Side-chain replacements in a minibinder against YdaF

The target was YdaF, a putative ribosomal N-acetyltransferase from Gammaproteobacteria.

Target sequence: MLLAESIELKLLNLNHKNELFALVDSNREHLREWLPWVDATQSPADSESFLESAINQYQSGQGPQYAIFSGSVLCGVCGFHPFDLANRTGSLGYWLGQSYSGKGIMALAVRALVEQGFREYGLNRIEIACATGNTKSRVIPERLGFKLEGVFREREYVNGRYLDQAIYSMLASEF

Starting minibinder: SKEKSAEELERKLIIWYYFSRYSDNAYKLFKKIAKPYIPDPEKIEELYEKFLRTGNLEKLLEDAREVVLS

Here is the predicted structure of the unmutated complex.
Amino acid sequence: MLLAESIELKLLNLNHKNELFALVDSNREHLREWLPWVDATQSPADSESFLESAINQYQSGQGPQYAIFSGSVLCGVCGFHPFDLANRTGSLGYWLGQSYSGKGIMALAVRALVEQGFREYGLNRIEIACATGNTKSRVIPERLGFKLEGVFREREYVNGRYLDQAIYSMLASEF
Amino acid sequence: SKEKSAEELERKLIIWYYFSRYSDNAYKLFKKIAKPYIPDPEKIEELYEKFLRTGNLEKLLEDAREVVLS
């Protein structure tokens, strides 16, 4: 999925294993602040486990996950957690390598996924949950016009901390 | 070593927990992850069924480690 001249989303596949691990490993301290799985990613084989999950999720109709490419460089991941199809609801997750943050890349990628979720997958509702202190992540749903529905208190345990989650949503009727 | 194998399985189960546990194929992926470390499929099934009852990641990791080291 080509989003701009140099920005592309590619479905996650096993060929991404080494690049994905290298990106996680070189951004470990940046990523582990908000993401609970970073410390479990200690080798390319661990990244392969995630890629197998993403492939299986897509093949079973439960939603896509993408590598984000800036030029030829894998710079992040964005995609849907497994769909809640009974309720036509999707939830988005995303992250970027630190040096790619603040450049409008993730807003472009998430906008494309929102459109895909409503138009291709027929979702009624798309959610984004962000730790309340994760300002960079929260800018994305705010910039895209999601409604803040509330805060789930201490919803996530991440590296010795309980984190509140801000819950954002957009409805198909609002798109 | 069995200690290294337990650590490898634990990491893969953490990843499975965060990315796969709500997938339609959650159990299929769980078995695929566990099989190289736990040859007895009955023990794999017991681990998964116990996890379904508890939803507890820490307990899953403790139980899996015990099986690998036994």
């Amino acid at each position: 999925m080509l989003l701009a001249e140099s920005i592309e989303l590619k479905l996650l596949n096993l060929n991404h294993k080494n690049e994905l691990f290298a990106l996680v490993d070189s951004n470990r301290e940046h990523l582990r602040e908000w993401l609970p799985w970073v410390d479990a990613t200690q080798s390319p084989a661990d990244s392969e486990s995630f890629l197998e999950s993403a492939i299986n999720q897509y093949q079973s109709g439960q939603g896509p996950q993408y590598a984000i490419f800036s030029g030829s460089v894998l710079c992040g991941v964005c995609g849907f957690h497994p769909f809640d199809l009974a309720n036509r609801t999707g939830s988005l997750g995303y992250w970027l390598g630190q040096s790619y943050s603040g450049k409008g890349i993730m807003a472009l990628a998430v906008r494309a996924l929102v459109e895909q979720g409503f138009r291709e997958y027929g979702l009624n509702r798309i959610e984004i949950a962000c730790a309340t202190g994760n300002t960079k992540s929260r800018v994305i749903p705010e910039r895209l016009g999601f409604k803040l529905e509330g805060v789930f208190r201490e919803r996530e345990y991440v590296n010795g901390r309980y984190l509140d989650q801000a819950i954002y949503s957009m409805l198909a009727s609002e798109f | 070593s069995k200690e290294k194998s337990a650590e490898e399985l634990e990491r893969k189960l953490i990843i499975w927990y965060y990315f796969s546990r709500y997938s339609d194929n959650a159990y299929k992926l769980f078995k695929k992850i566990a099989k190289p470390y736990i040859p007895d499929p009955e023990k794999i099934e017991e681990l998964y069924e116990k996890f379904l009852r508890t939803g507890n990641l820490e307990k899953l990791l403790e139980d899996a480690r015990e099986v690998v080291l036994s």

All structures here were modeled, and every effect on binding is a prediction drawn from them, not a measurement.

The first mutant was p.Ser23Gln/p.Ala26Ser. The binder's loop residue Ser23 had hydrogen bonded to target Gln62, while Ala26, in helix 2, had no lasting contact. Computed binding went up, and this mutant became the current lead. Gln23 hydrogen bonded to target Ser53 and Asn56 and to the backbone of Ser53 and Gln57, and lay against Gln57 and Pro82, although the binder's Asp24 gave up a hydrogen bond to Gln62. Ser26 made no steady contact, so the likelier cause was glutamine's longer reach, with an amide that can both donate and accept hydrogen bonds.

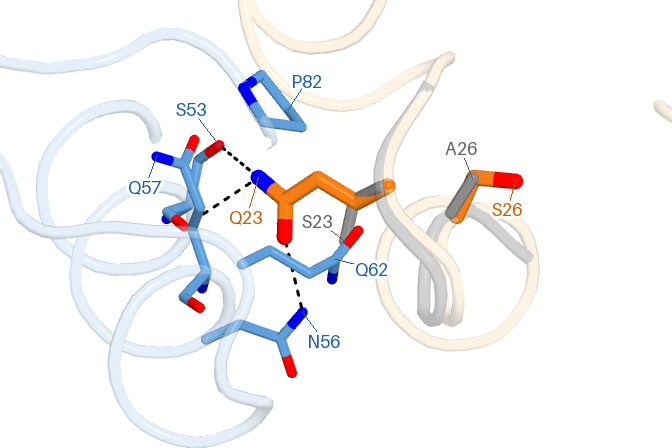
Replacements p.Ser23Gln/p.Ala26Ser near target Ser53, Asn56, Gln57, Gln62 and Pro82, with old side chains gray, new ones orange and target residues blue. Dashes in these pictures mark polar contacts in a single prediction; only those that persist from model to model count as bonds in the text.

In p.Arg11Lys/p.Leu29Arg/p.Lys32Gln, both binder helices at the interface changed. Arg11, in helix 1, had rested against target Ala40, Gln42 and Asp46, forming a salt bridge with Asp46. In helix 2, Leu29 had touched target Asn56, and Lys32 had paired with target Glu52. Computed binding went down sharply. Lys11 kept only Gln42, Arg29 merely grazed the target, and Gln32 had no steady partner. The binder's Lys12 also lost its bridge to Asp46. Lost charge pairing was a plausible cause: lysine retains arginine's charge but lacks its broad guanidinium group.

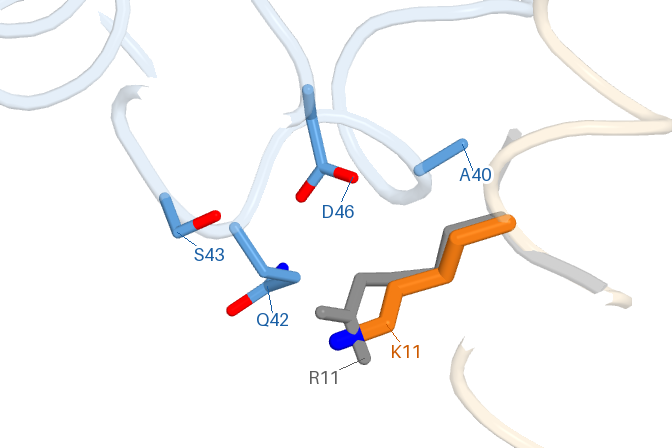
Replacement p.Arg11Lys near target Ala40, Gln42, Ser43 and Asp46.

Mutant p.Asp24Asn/p.Asn25Lys altered the binder's loop, where Asp24 had leaned on target Gln62 and bonded to it through its own backbone, and Asn25 had brushed target Asn56 and Ser60. There was a large drop in computed binding. Neither new residue held a contact, and the binder shifted, its Phe19 leaving target Trp37 for Ser53, Ala54 and Gln57. This suggested that the loop helped position helix 1.

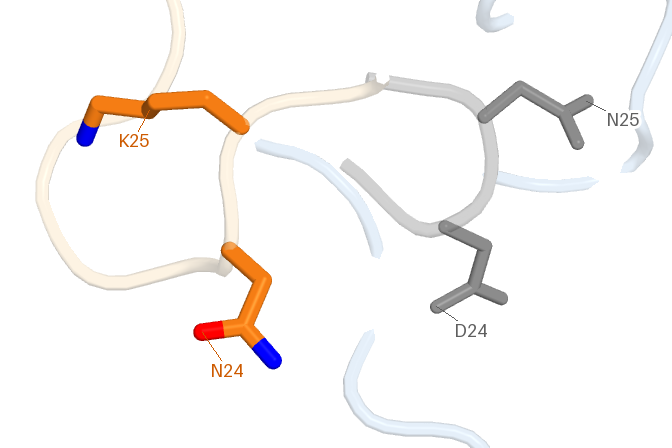
Replacements p.Asp24Asn/p.Asn25Lys, with the old binder laid onto the new pose and no target residue near enough to draw.

Next came p.Phe19Leu/p.Leu29Arg/p.Lys32Phe. In helix 1, the binder's Phe19 had nestled against target Trp37 and Phe50, with a backbone hydrogen bond to Ser53; Leu29 and Lys32 had met target Asn56 and Glu52. Computed binding went far down. The model could not place the binder reliably, so no new contacts could be read. Losing both an aromatic ring and a salt bridge may have been too much.

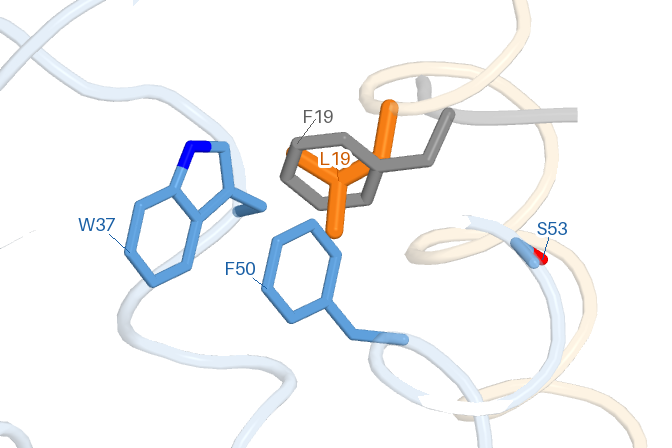
Replacement p.Phe19Leu near target Trp37, Phe50 and Ser53.

Mutant p.Lys12Asn/p.Phe19Val/p.Tyr22Val replaced the same ring, along with the binder's Lys12, which had paired with target Asp46, and its loop residue Tyr22, which had skimmed target Gln62 and Pro82. Computed binding fell steeply, and no dependable pose emerged. Valine was probably too short to span target Trp37 and Phe50, though the other replacements could have contributed.

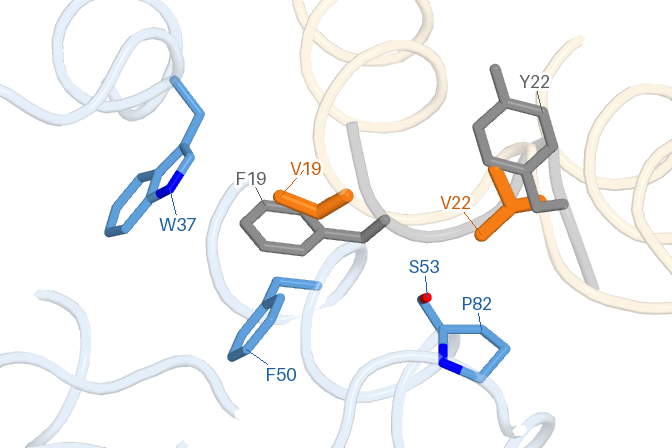
Replacements p.Phe19Val/p.Tyr22Val near target Trp37, Phe50, Ser53 and Pro82.

With p.Arg11Gly/p.Asp24Gly/p.Asn25Phe, the changes fell on the binder's salt bridge to target Asp46, its loop contact with Gln62 and its faint touch on Asn56 and Ser60. Down went computed binding, by a wide margin. The binder's placement was uncertain, but glycine offers no side chain for charge pairing and can loosen both helices and loops.

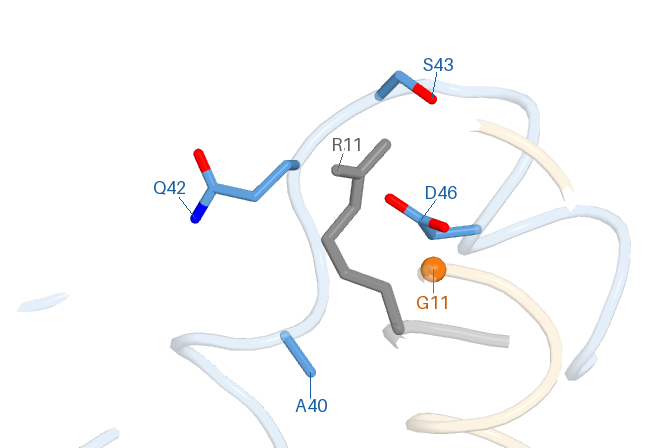
Replacement p.Arg11Gly near target Ala40, Gln42, Ser43 and Asp46.

In p.Phe19Tyr/p.Gln23Gly, the binder positions were those facing target Trp37 and Phe50 and bonding to Ser53, Asn56 and Gln57. Computed binding went down heavily, and the complex could not be modeled with confidence. Glycine necessarily removed the amide at position 23; the effect of tyrosine's added hydroxyl could not be separated from that.

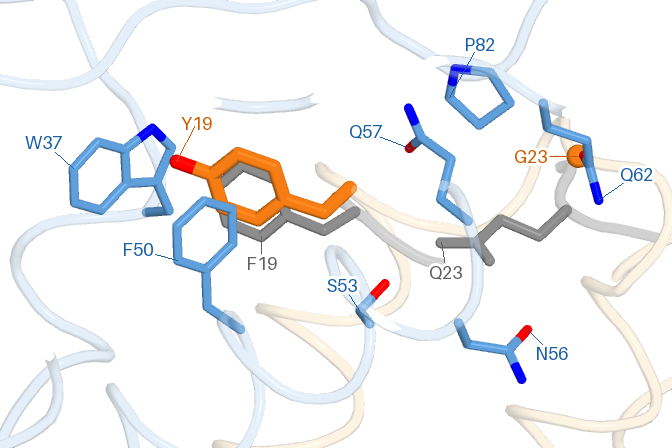
Replacements p.Phe19Tyr/p.Gln23Gly near target Trp37, Phe50, Ser53, Asn56 and Gln57.

Mutant p.Arg11His/p.Tyr22Ile changed the arginine paired with target Asp46 and the tyrosine at the fringe of target Gln62 and Pro82. Computed binding went down. His11 still touched Ala40 and Gln42 but not Asp46, which the binder's Ile15 also left, while Ile22 settled against Pro82. Histidine is shorter and mostly neutral, and the new nonpolar contact apparently did not make up for the missing salt bridge.

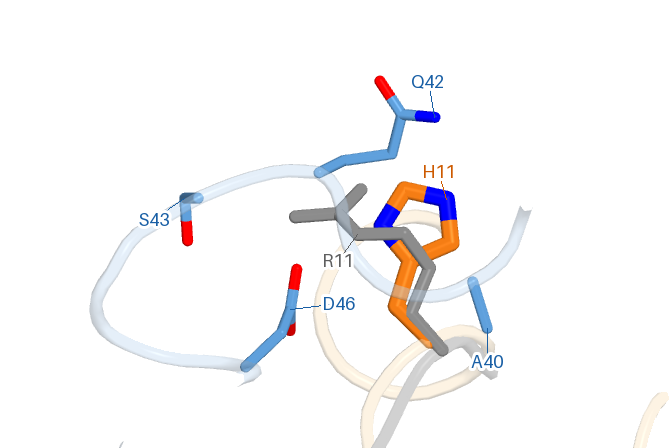
Replacement p.Arg11His near target Ala40, Gln42, Ser43 and Asp46.

In p.Phe19Val/p.Asp24Asn, the old residues had engaged target Trp37, Phe50 and Ser53 from helix 1, and Gln62 from the loop. The result was a steep fall in computed binding. Val19 reached only Phe50, and Asn24 touched Gln62 without the backbone hydrogen bond. The binder's Gln23 also lost its bond to the target Gln57 backbone. A small branched side chain seemed unable to cover the aromatic patch, although the loop replacement may have shared the cost.

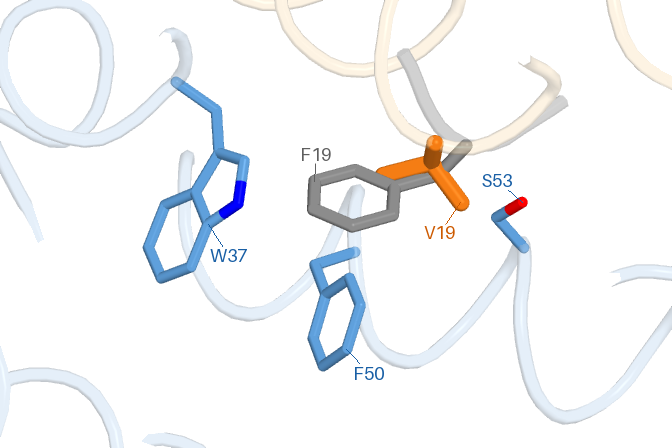
Replacement p.Phe19Val near target Trp37, Phe50 and Ser53.

Mutant p.Arg11Lys/p.Gln23Leu/p.Leu29Val involved the binder's contacts with target Asp46, with Ser53, Asn56 and Gln57, and with Asn56 again from helix 2. Computed binding went down greatly, with no trustworthy pose to inspect. Leucine approaches glutamine in size, but its side chain cannot hydrogen bond, which offered one possible reason.

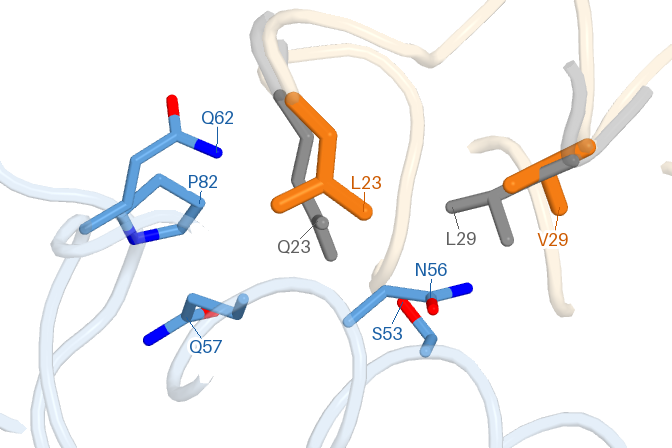
Replacements p.Gln23Leu/p.Leu29Val near target Ser53, Asn56, Gln57, Gln62 and Pro82.

Mutant p.Tyr22Arg/p.Gln23Ser exchanged the lightly engaged tyrosine beside target Gln62 and Pro82 and the glutamine bonded to target Ser53, Asn56 and Gln57. Computed binding declined. Arg22 only brushed Gln62, and Ser23 returned to its original hydrogen bond with that residue. This supported the idea that glutamine's reach had driven the earlier gain.

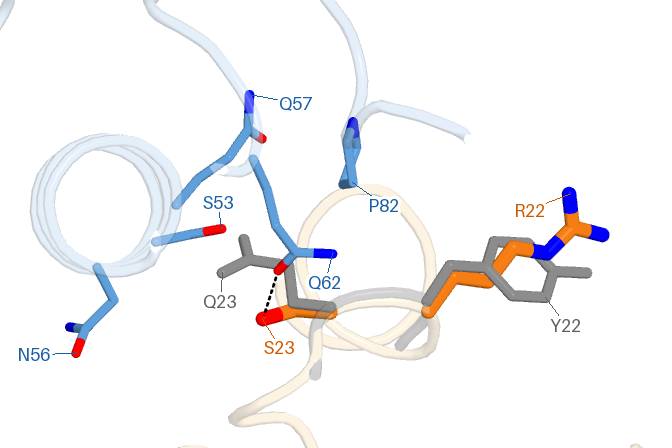
Replacements p.Tyr22Arg/p.Gln23Ser near target Ser53, Asn56, Gln57, Gln62 and Pro82.

In p.Tyr18Met/p.Gln23Met, the binder's Tyr18 had lain against target Pro36 and Trp37 from helix 1, and Gln23 had supplied the polar network around target Ser53. Computed binding went down a long way. Met18 kept Pro36 but lost Trp37. Met23 fitted against Asn56, Gln57, Gln62 and Pro82 without hydrogen bonding. Filling the space was apparently no substitute for an aromatic face at one site and an amide at the other, though their shares were unresolved.

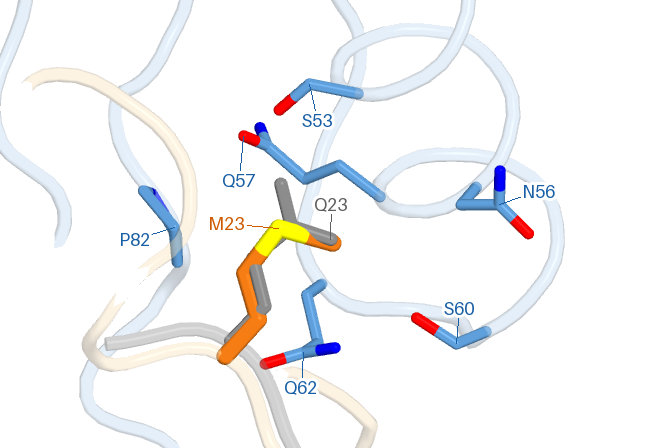
Replacement p.Gln23Met near target Ser53, Asn56, Gln57, Gln62 and Pro82.

Mutant p.Arg11Asp/p.Asp24Tyr replaced the binder's partners for target Asp46 and Gln62. A large loss of computed binding followed. Asp11 touched Ala40 but put a negative charge near Asp46, and the binder's Gln23 slipped from target Pro82 and the Gln57 backbone. Tyr24 preserved the old contacts with Gln62, making charge repulsion in place of a salt bridge the likelier explanation.

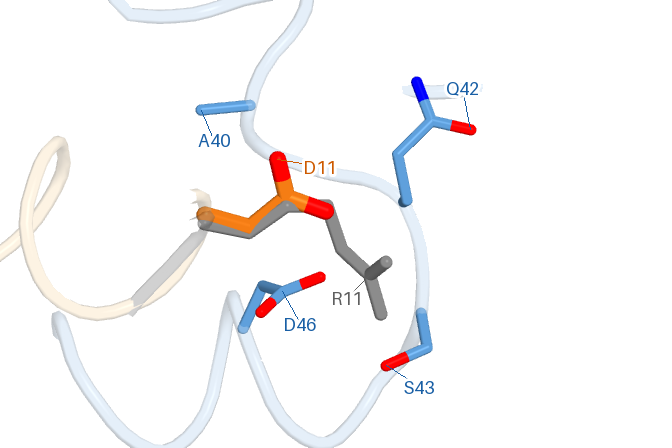
Replacement p.Arg11Asp near target Ala40, Gln42, Ser43 and Asp46.

In p.Ser20Gly/p.Tyr22Gly/p.Lys50Arg, the binder's Ser20, in helix 1, had hydrogen bonded to target Ser53, Tyr22 had skimmed target Gln62 and Pro82, and Lys50, in helix 3, had no regular contact. Computed binding went up, and this mutant became the current lead, retaining Gln23 and Ser26. The glycines only grazed those same target residues, Arg50 had no steady partner, and the binder's Lys12 lost its bridge to target Asp46. These contacts did not explain the gain. Glycine might have eased the turn out of helix 1, but no replacement was tested alone.

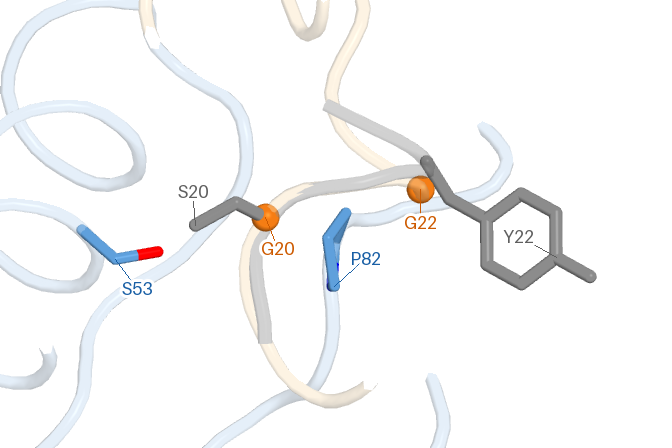
Replacements p.Ser20Gly/p.Tyr22Gly near target Ser53 and Pro82.

On this background came p.Ser1Asp/p.Phe19Tyr/p.Gln23Ser. The binder's N-terminal Ser1 had no stable contact, Phe19 had met target Trp37, Phe50 and Ser53, and Gln23 had bonded to Ser53, Asn56 and Gln57. Computed binding went down sharply. Asp1 made no steady contact either. Tyr19 kept both aromatic neighbors and hydrogen bonded to Trp37, but lost the backbone bond to Ser53, and the binder's Tyr18 left Trp37. Ser23 only skirted Gln62 and Pro82. The lost glutamine network probably mattered, and the hydroxyl may also have disturbed the aromatic cluster.

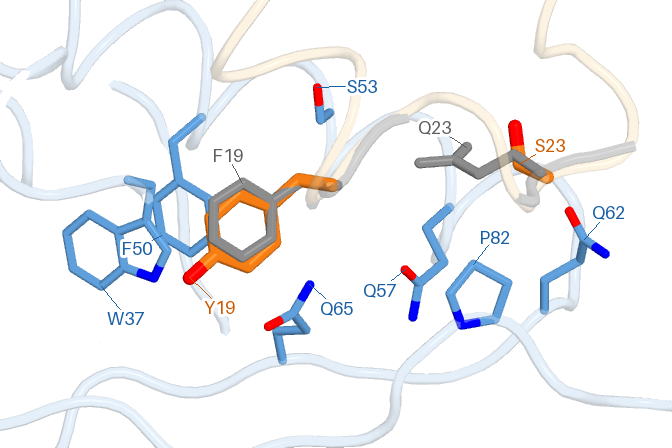
Replacements p.Phe19Tyr/p.Gln23Ser near target Trp37, Phe50, Ser53, Gln57, Gln62 and Pro82.

Mutant p.Ile15Pro/p.Leu29Ile changed the binder's Ile15, which had sat against target Ala40, Asp46, Ser49 and Phe50 from within helix 1, and Leu29, which had touched target Asn56. Computed binding plunged, and the model found no reliable arrangement. Proline lacks the backbone NH needed inside a helix, so it may have distorted helix 1 as well as removing a well-placed nonpolar side chain.

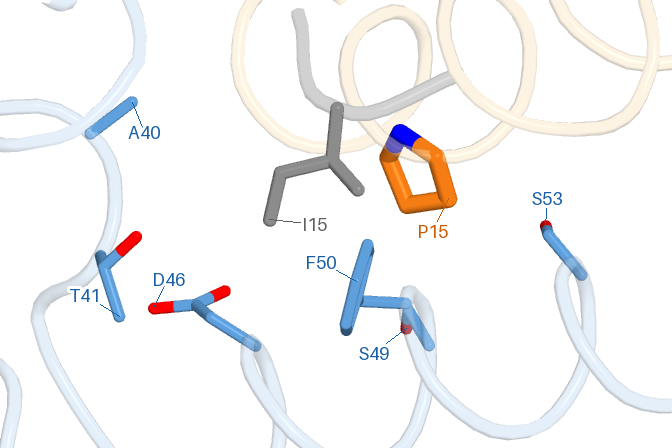
Replacement p.Ile15Pro near target Ala40, Asp46, Ser49 and Phe50.

In p.Arg11Val/p.Leu29Thr, the old binder residues had contacted target Ala40, Gln42 and Asp46, and Asn56, respectively. Computed binding went far down relative to the current lead. Val11 touched only Asp46, with no charge to pair with it, Thr29 scarcely reached Asn56, and the binder's Gln23 lost its bond to the target Gln57 backbone. Both replacements were shorter and beta-branched, probably costing reach and helix stability.

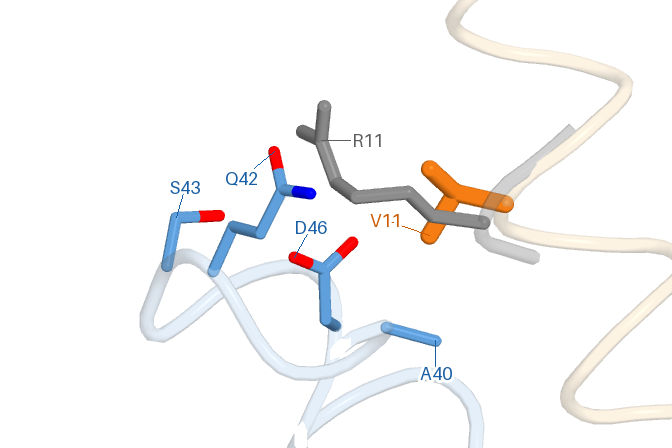
Replacement p.Arg11Val near target Ala40, Gln42, Ser43 and Asp46.

The best design overall was p.Ser20Gly/p.Tyr22Gly/p.Gln23's parent background extended to the full set of accepted changes, namely p.Ser20Gly/p.Tyr22Gly/p.Ser23Gln/p.Ala26Ser/p.Lys50Arg relative to the start. Its computed binding was far above that of the starting minibinder, and its interface was predicted with confidence.

Final minibinder: SKEKSAEELERKLIIWYYFGRGQDNSYKLFKKIAKPYIPDPEKIEELYERFLRTGNLEKLLEDAREVVLS

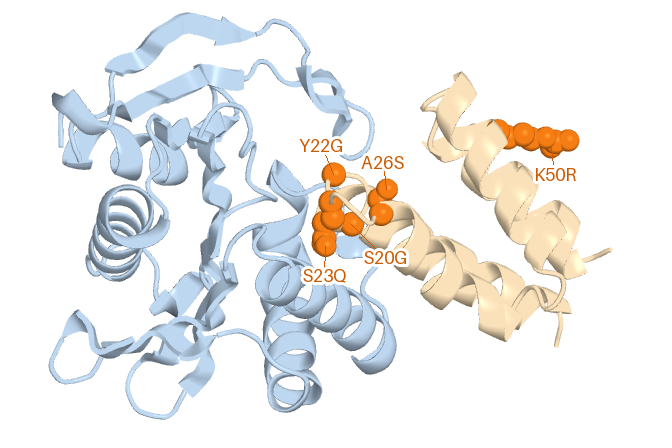
The final complex, with the target pale blue, the binder pale orange and side chains that differ from the start shown as orange spheres.

Against this target, the predictions favored an intact helix 1 carrying Arg11 to pair with target Asp46, nonpolar Ile14 and Ile15 against target Ala40, with Ile15 also reaching Phe50, and aromatic Tyr18 and Phe19 against target Pro36, Trp37 and Phe50. In the binder's loop they favored the long amide of Gln23 for target Ser53, Asn56 and Gln57, with Asp24 holding Gln62. The binder's Asn25 hydrogen bonded to target Asn56 in the final model, and Leu29 rested against the same residue. Binder positions 20 and 22 accepted glycine, and the salt bridge from Lys12 appeared dispensable.

The predictions disfavored mutants with anything tried in place of arginine at binder position 11, smaller or hydroxylated side chains at 19, short or nonpolar ones at 23, or proline at 15. Mutants altering binder positions 18, 24, 25 or 29 also lost computed binding. Because replacements always came in combination, these preferences remained inferences about the individual positions.